Client: The target is the hydrogenase isoenzymes formation protein HypC, from the Terrabacteria group. Its sequence is: MCIAVPMQILSVDGTMATIGVEGLEQRASLALVPDAGVGDWVLVHAGYAINILAADDAQETLSLLAELGEWGAQDDPDADVG

The starting design is a 64-residue minibinder: SLMRLAKMLAARASLMGIFANTREQLKETEDPDLKELRRSLIRVYDYHARMYMKVKKEYEREAQ

In silico complex, binder last:
């Protein structure tokens, strides 16, 4: 099951964005959050940014996901290290 | 600690609120990709609600 992941907008190209967290990068649609811009944290699910998060909220969500281990390793590409 | 468990409950509740709001935002959509997203949000909300109850029970045990 895919769970929502906070990621930071690194660049915007039309309605698509390049988003990232801790070395992980991917593309997501900003269609649901047209006010989002570079530097904003967004909650991403199924290829869509669905909410803009304050930085503190993004950090708390990342901590929750890391604690749970529910979607696999951490968001870090080096999750195999442990 | 009780503070850590409380923060976990708050963070999960915040996610559930976001999922619910997005589900409502999409209830009238005709876009098939967004309909699929909406169905996915229903499932992920339900998952977090079940996990919320598990953490809440642990919080209550630690608080005694």
């Amino acid at each position: 099951m895919c769970i929502a992941v906070p990621m930071q907008i690194l660049s915007v190209d039309g309605t698509m964005a390049t988003i990232g967290v801790e070395g992980l990068e991917q593309r997501a649609s900003l269609a649901l959050v047209p006010d989002a811009g570079v530097g904003d944290w967004v909650l991403v699910h199924a290829g869509y940014a669905i909410n803009i998060l304050a930085a503190d909220d993004a950090q708390e969500t990342l901590s929750l996901l890391a604690e749970l281990g529910e979607w696999g390793a951490q968001d870090d590409p080096d999750a195999d290290v442990g | 600690s009780l503070m850590r468990l409380a923060k976990m409950l708050a963070a999960r509740a915040s996610l559930m609120g976001i999922f619910a709001n997005t589900r409502e935002q999409l209830k009238e959509t005709e876009d098939p990709d967004l309909k699929e997203l909406r169905r996915s949000l229903i499932r992920v909300y339900d998952y977090h609600a079940r996990m919320y109850m598990k953490v809440k029970k642990e919080y209550e045990r630690e608080a005694q």

How does it sit on the target?

Consultant: All the structures and binding effects we discuss are computed, not measured. The binder lays two helices against HypC. On the first, Arg4 forms a salt bridge with target Glu67, while Met8, Ala11 and Arg12 line the helical stretch of the target bearing Leu64, Glu67 and Leu68. Binder Leu15 spans target Thr61 and Leu43. Further along, binder Ile18, Phe19 and Thr22 gather around Ile50 on a target strand.

On the binder's second helix, Leu34 and Leu37 meet target Tyr48. Binder Leu37, Leu41 and Val44 surround target His45, to which binder Ser40 makes a hydrogen bond.

Client: What happens with Q25W and L41S in the binder?

Consultant: Predicted affinity falls sharply. Binder Gln25 only grazes target Leu32, whereas binder Leu41 rests against target His45. The variant cannot be placed reliably, so its contacts are unknown. Serine may strip nonpolar cover from the histidine, but the bulky tryptophan could also contribute. The starting sequence remains the working design.

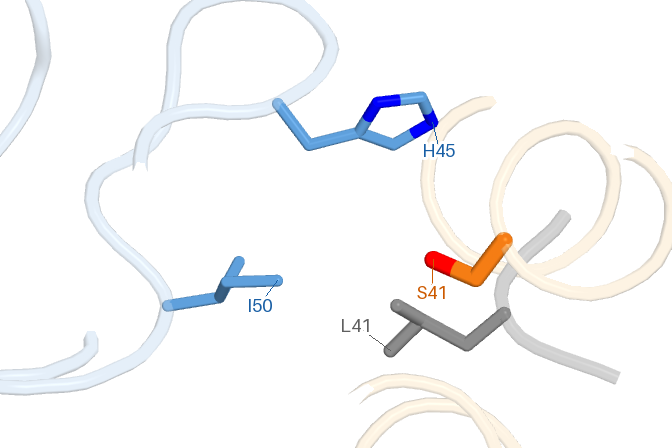
L41S is shown near target His45 and Ile50, with the old side chain gray, the new one orange and target residues blue. Throughout, dashed lines are the polar contacts of just the one model drawn; the discussion ignores those that don't recur across predictions.

Client: How about A11K with P32E?

Consultant: Predicted binding is essentially unchanged. Binder Lys11 keeps alanine's contact with target Leu64 and adds a salt bridge to target Asp57 and a hydrogen bond to target Thr61. Binder position 32 has no steady partner either way. Nearby, binder Arg12 loses target Leu64 and binder Leu15 loses target Thr61, so lost packing may offset the new polar bonds. Neither substitution is kept.

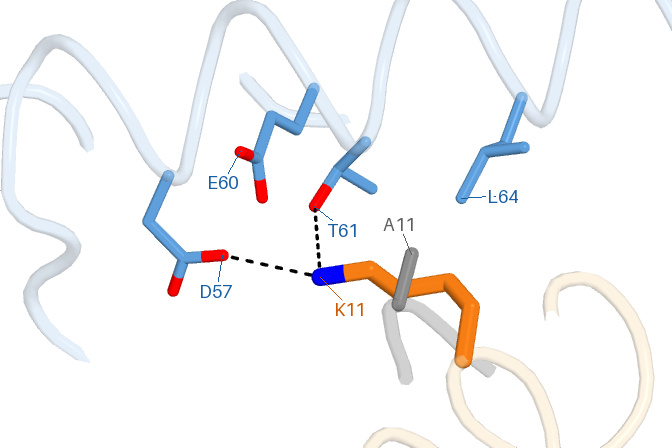
A11K is shown with target Asp57, Glu60, Thr61 and Leu64.

Client: And L15Y with Y47F?

Consultant: That variant is a poorer predicted binder, and it is set aside. Binder Tyr15 retains target Leu43 and Thr61, reaches target Ile3 and Ala4, and hydrogen bonds to the latter's backbone. Binder residue 47 goes from no steady contact to brushing target Met1. However, the binder shifts, and its Ala11 and Arg12 come off target Leu64. The larger ring at 15 may gain its contacts at its neighbors' expense.

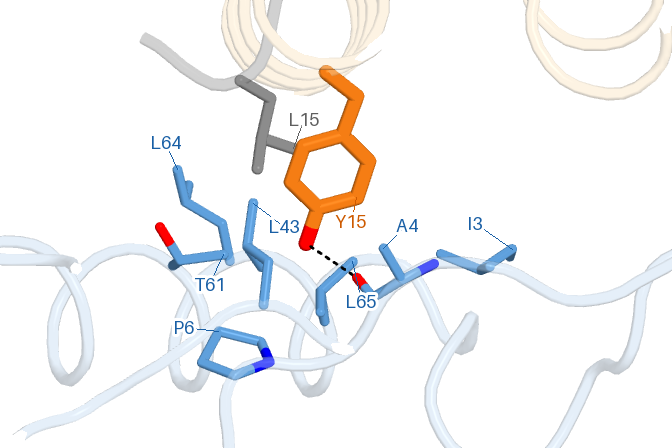
L15Y is shown among target Ile3, Ala4, Leu43 and Thr61.

Client: What do L37N and H48R do?

Consultant: They are computed to be strongly unfavorable and are dropped. Binder Leu37 lies across target His45 and Tyr48, while binder His48 just reaches target Ile3. No dependable arrangement emerges for the variant. Short, polar asparagine plausibly cannot replace leucine against two rings, though the arginine's effect cannot be separated out.

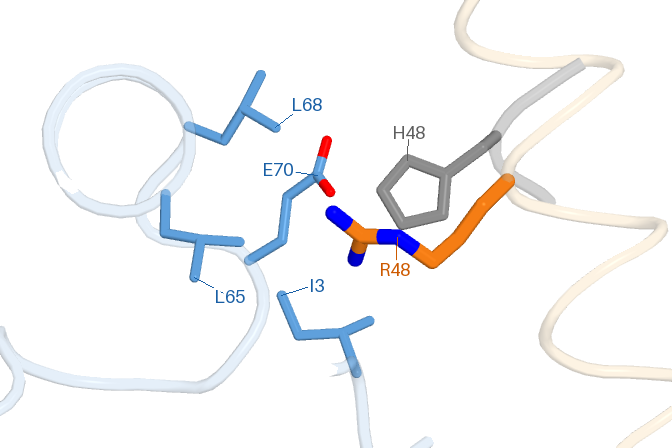
H48R is shown near target Ile3, Leu65, Leu68 and Glu70, with the variant laid onto the earlier design's pose.

Client: What about L37F and L41F?

Consultant: This is a much poorer predicted binder, so the working design stands. Both binder leucines contact target His45, and with the phenylalanines the docking becomes uncertain. Hydrophobicity alone seems insufficient here: at least one of the larger, rigid rings may not fit.

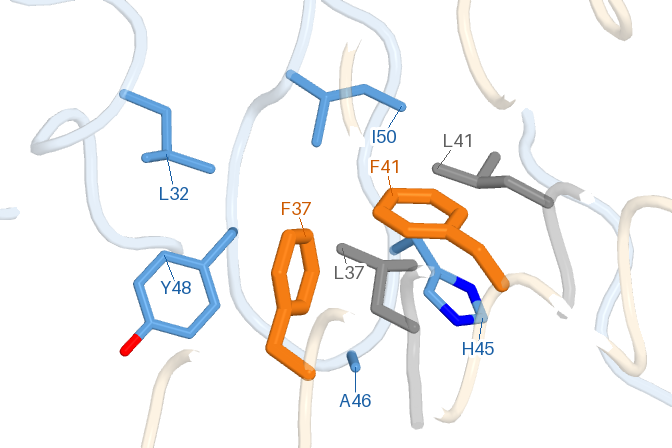
L37F and L41F are shown with target His45, Tyr48 and Ile50.

Client: How does T22I fare?

Consultant: Predicted affinity falls, and threonine stays. Binder Ile22 contacts target Ile50 just as threonine does. Binder Leu34 gains target Leu32, but binder Ile18 loses target Ile50, which suggests that the extra bulk disturbs the packing around that shared partner.

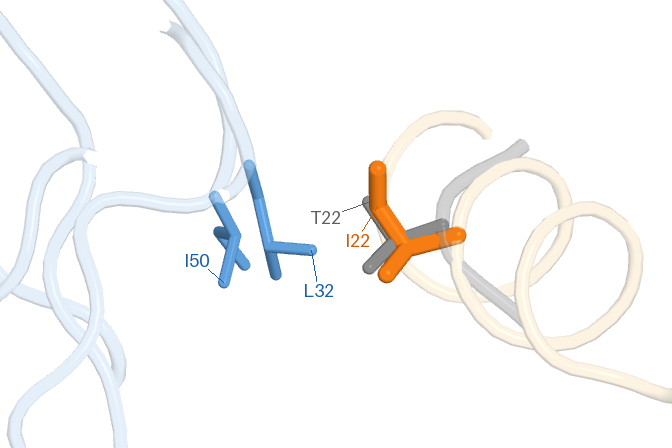
T22I is shown beside target Leu32 and Ile50.

Client: And T22L?

Consultant: It too is computed to be unfavorable and is left behind. Binder Leu22 keeps target Ile50 and adds target Leu32, while binder Met8 loses target Glu67. With both larger nonpolar residues faring worse, I infer that threonine's compact size or its hydroxyl suits this edge of the interface.

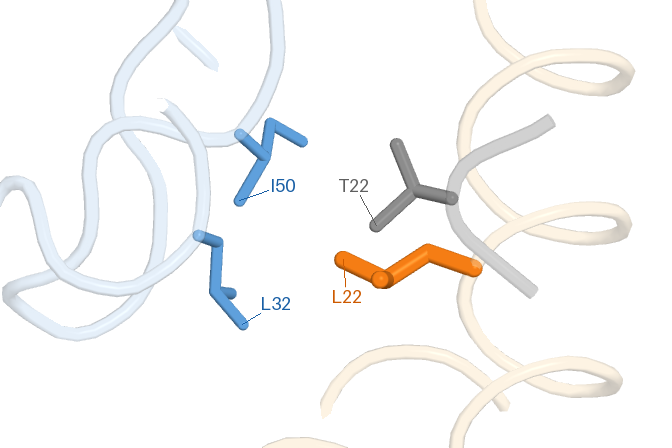
T22L is shown beside target Leu32 and Ile50.

Client: What does R12F do?

Consultant: Predicted affinity rises greatly. Binder Phe12 has the same partners as arginine, target Leu64 and Leu68, but offers them a broad nonpolar ring instead of a flexible, charged chain. That probably suits two leucines much better. On the second helix, binder Val44 also gains target Cys2, and binder Met51 gains target Trp71. As a lone substitution, R12F can take the credit, and it enters the working design.

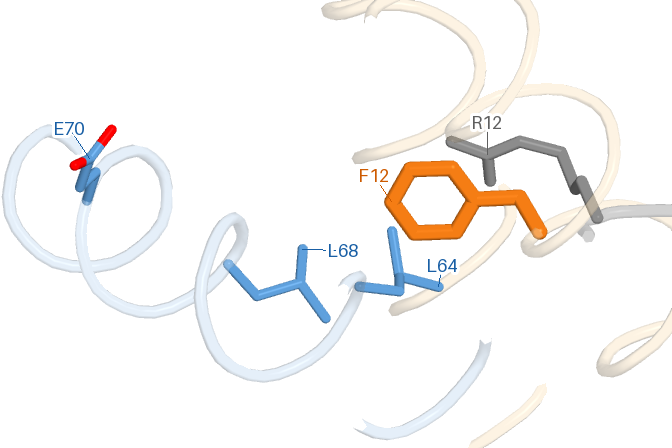
R12F is shown with target Leu64, Leu68 and Glu70.

Client: From there, what about S40Y and Y47M?

Consultant: The pair is computed to be highly unfavorable and is not adopted. Binder Tyr40 leans on target His45 without serine's hydrogen bond. Binder Met47 contacts target Met1, replacing tyrosine's glancing contacts with target Cys2, Ile3, Leu68 and Asp78. Binder Phe19 also trades target Ala4 for His45. The lost hydrogen bond and crowding at the histidine are plausible causes, but either substitution could be responsible.

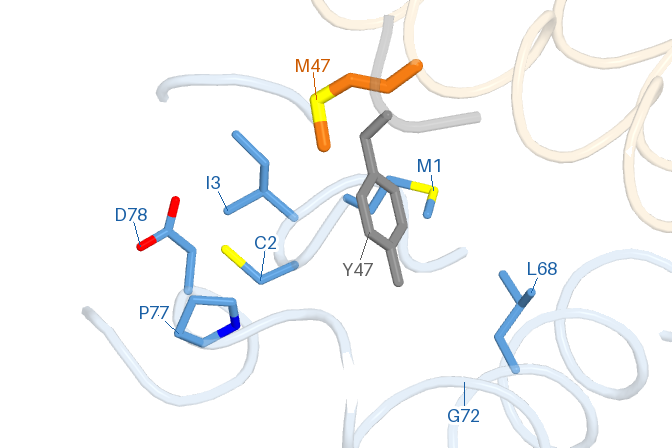
Y47M is shown with target Met1, Cys2, Ile3, Leu68 and Asp78.

Client: How do F12Y and L15T compare?

Consultant: They give a far poorer predicted binder, and neither is kept. The binder shifts, with its Tyr12 meeting target Ile3 instead of Leu64 and Leu68. Binder Thr15 gives up target Leu43 and Thr61 and merely skims target Ala4. Both substitutions bring a hydroxyl to a largely nonpolar surface, which may help unseat the first helix.

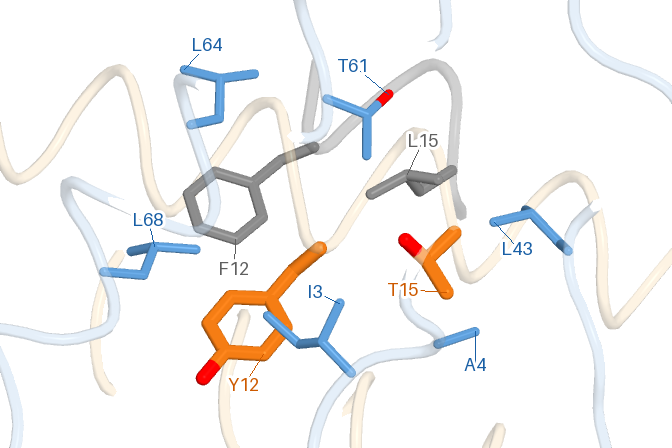
L15T and F12Y are shown with target Ile3, Ala4, Leu43, Thr61, Leu64 and Leu68.

Client: And L15K with L37K?

Consultant: Predicted affinity drops steeply, so both leucines stay. Binder Leu15 normally covers target Leu43 and Thr61, and binder Leu37 covers target His45 and Tyr48. The variant has no trustworthy placement to inspect, but keeping the old one would probably mean partly burying two charges, which is costly.

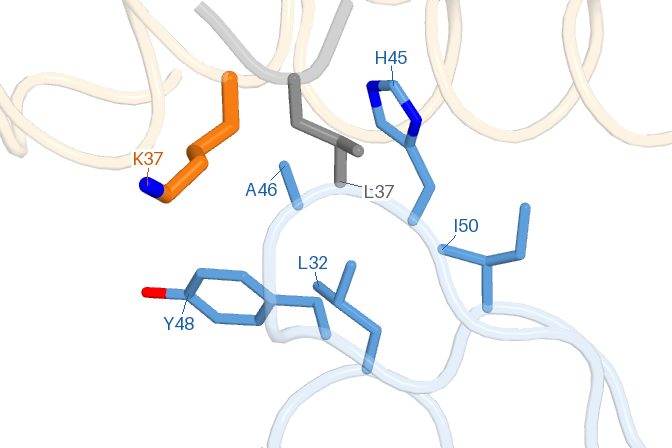
L37K is shown near target His45, Ala46 and Tyr48.

Client: What happens with L15A and M51F?

Consultant: The computed effect is very unfavorable, and the pair is discarded. Binder Ala15 no longer reaches target Leu43 or Thr61, and binder Phe51 loses methionine's contacts with target Leu68 and Trp71. Target Leu64 also slips away from binder Met8, Ala11 and Phe12. A few contacts form elsewhere, but apparently cannot make up for packing lost on both helices.

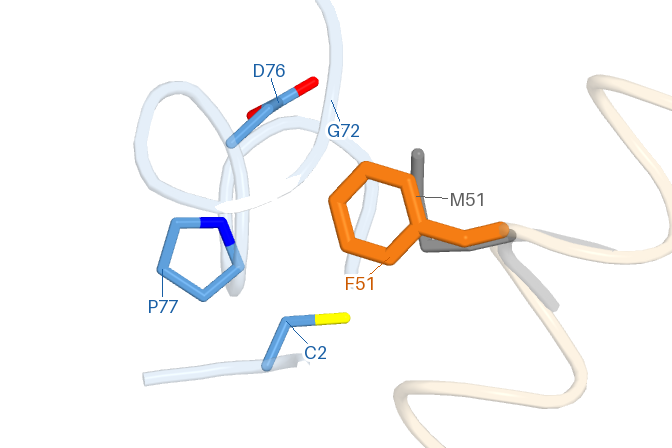
M51F is shown near target Cys2, Gly72, Asp76 and Pro77, with the old binder laid onto the new pose.

Client: How about A11S with Y47F?

Consultant: This variant is a better predicted binder, and both substitutions join the working design. Binder Ser11 keeps alanine's contact with target Leu64. Binder Phe47 settles against target Cys2 and Ile3, which tyrosine only brushes, so removing the hydroxyl may let the ring sit closer. Still, Y47F is never tested alone, and it also appears in the poorer variant with L15Y, so the credit belongs to the pair.

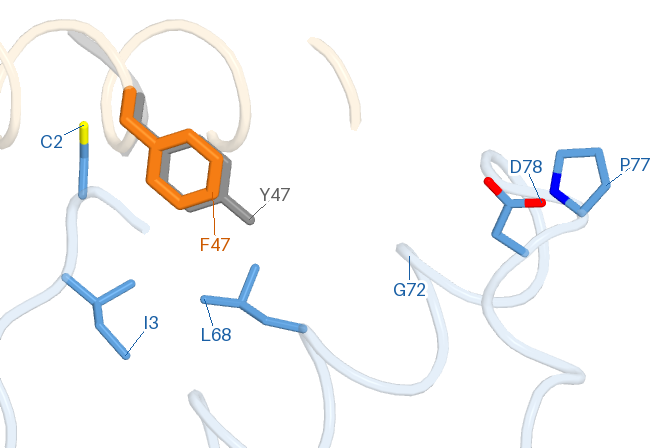
Y47F is shown with target Cys2, Ile3 and Leu68.

Client: What does A49F do?

Consultant: Predicted affinity holds about level. Neither alanine nor phenylalanine at binder position 49 has a lasting target contact, so the added ring seems to have nothing to cover. Elsewhere, binder His48 gains target Ile3 and binder Met8 loses target Trp71. Alanine stays.

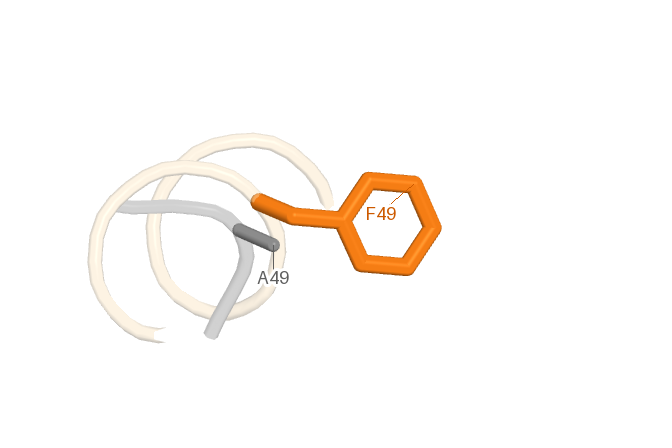
A49F is shown with no target residue close enough to draw.

Client: And E28N?

Consultant: It is computed to be roughly neutral and is not carried forward. Binder residue 28 lies in the loop between the helices and engages the target in neither form. Binder Arg4 loses a salt bridge to target Glu70, and binder Met8 loses target Trp71, suggesting that those two contacts count for little.

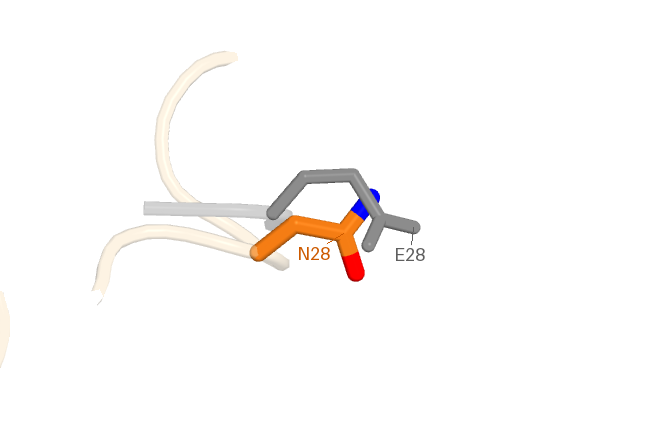
E28N is shown without any target residue in drawing range.

Client: What about F12L with L15I?

Consultant: Predicted affinity falls, leaving the working design as it is. Binder Leu12 keeps target Leu64 but misses Leu68, and binder Ile15 keeps target Thr61 but misses Leu43. Binder Phe47 also loses target Cys2, although binder His48 and Lys54 gain contacts. Both replacements are nonpolar, so reach and shape probably matter: each covers only one of its predecessor's partners.

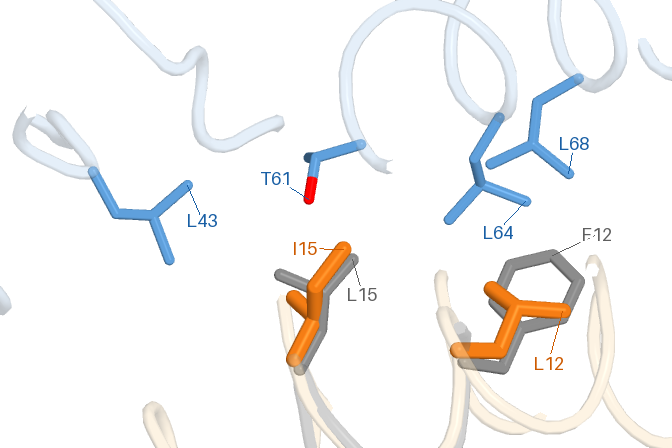
L15I and F12L are shown with target Leu43, Thr61, Leu64 and Leu68.

Client: How do F12I and V44D fare?

Consultant: They make a much poorer predicted binder and are rejected. Binder Ile12 holds target Leu64 but not Leu68. Binder Asp44 retains valine's contacts with target Cys2 and His45 and adds a hydrogen bond to the histidine, while binder Phe47 comes off target Cys2 and Ile3. Taking a carboxylate out of water may cost more than that bond returns, on top of any loss at position 12.

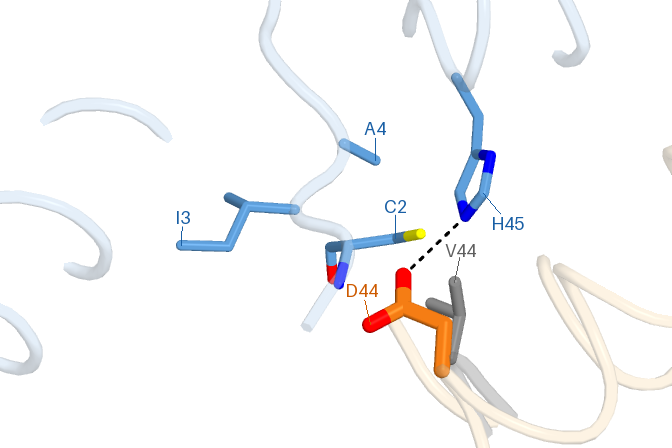
V44D is shown with target Cys2, Ile3, Ala4 and His45.

Client: What happens with R23I and E36A?

Consultant: Predicted affinity rises, and both substitutions are kept. Neither binder position makes steady contact with the target, before or after. Binder His48 gains target Ile3, but it also does so in the neutral A49F variant, so the contacts do not explain this result.

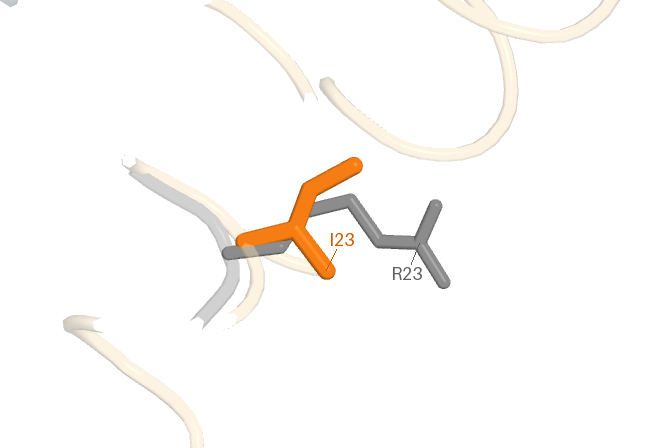
R23I is shown with no target residue near enough to draw.

Client: Which design is best overall?

Consultant: The working design carrying A11S, R12F, R23I, E36A and Y47F. It is a far better predicted binder than the start, with a confidently modelled interface. Its sequence is: SLMRLAKMLASFASLMGIFANTIEQLKETEDPDLKALRRSLIRVYDFHARMYMKVKKEYEREAQ

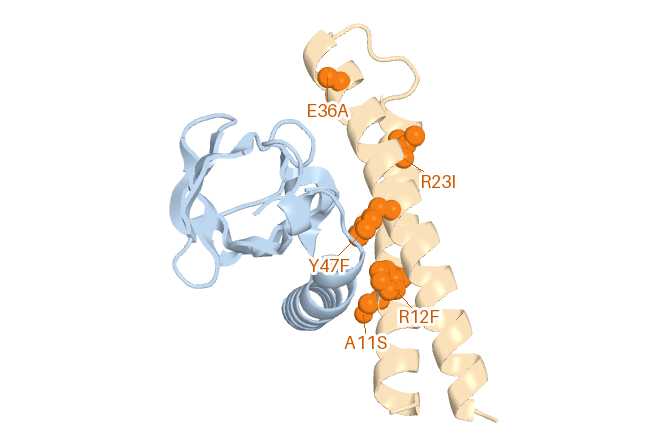
The whole final complex is shown with the target pale blue, the binder pale orange and the side chains that differ from the start as orange spheres.

Client: So what does this target want from a binder?

Consultant: The predictions favor closely fitted nonpolar side chains on both helices. On the first, that means Phe12 across target Leu64 and Leu68, Leu15 between target Leu43 and Thr61, and Ile18, Phe19 and a compact Thr22 around target Ile50. A small residue serves at binder position 11, and binder Arg4 keeps its salt bridge to target Glu67.

On the second helix, they favor Leu37, Leu41 and Val44 around target His45, with Ser40 supplying the hydrogen bond. Binder Phe47 covers target Cys2 and Ile3, and binder Met51 meets target Leu68 and Trp71.

They argue against isoleucine or leucine at binder position 22, against replacing Phe12 or Leu15, and against charge or aromatic bulk around target His45. Most of those warnings come from paired substitutions, so individual blame is uncertain. Throughout, an extra hydrogen bond or salt bridge brings no predicted gain when nearby packing is lost along with it.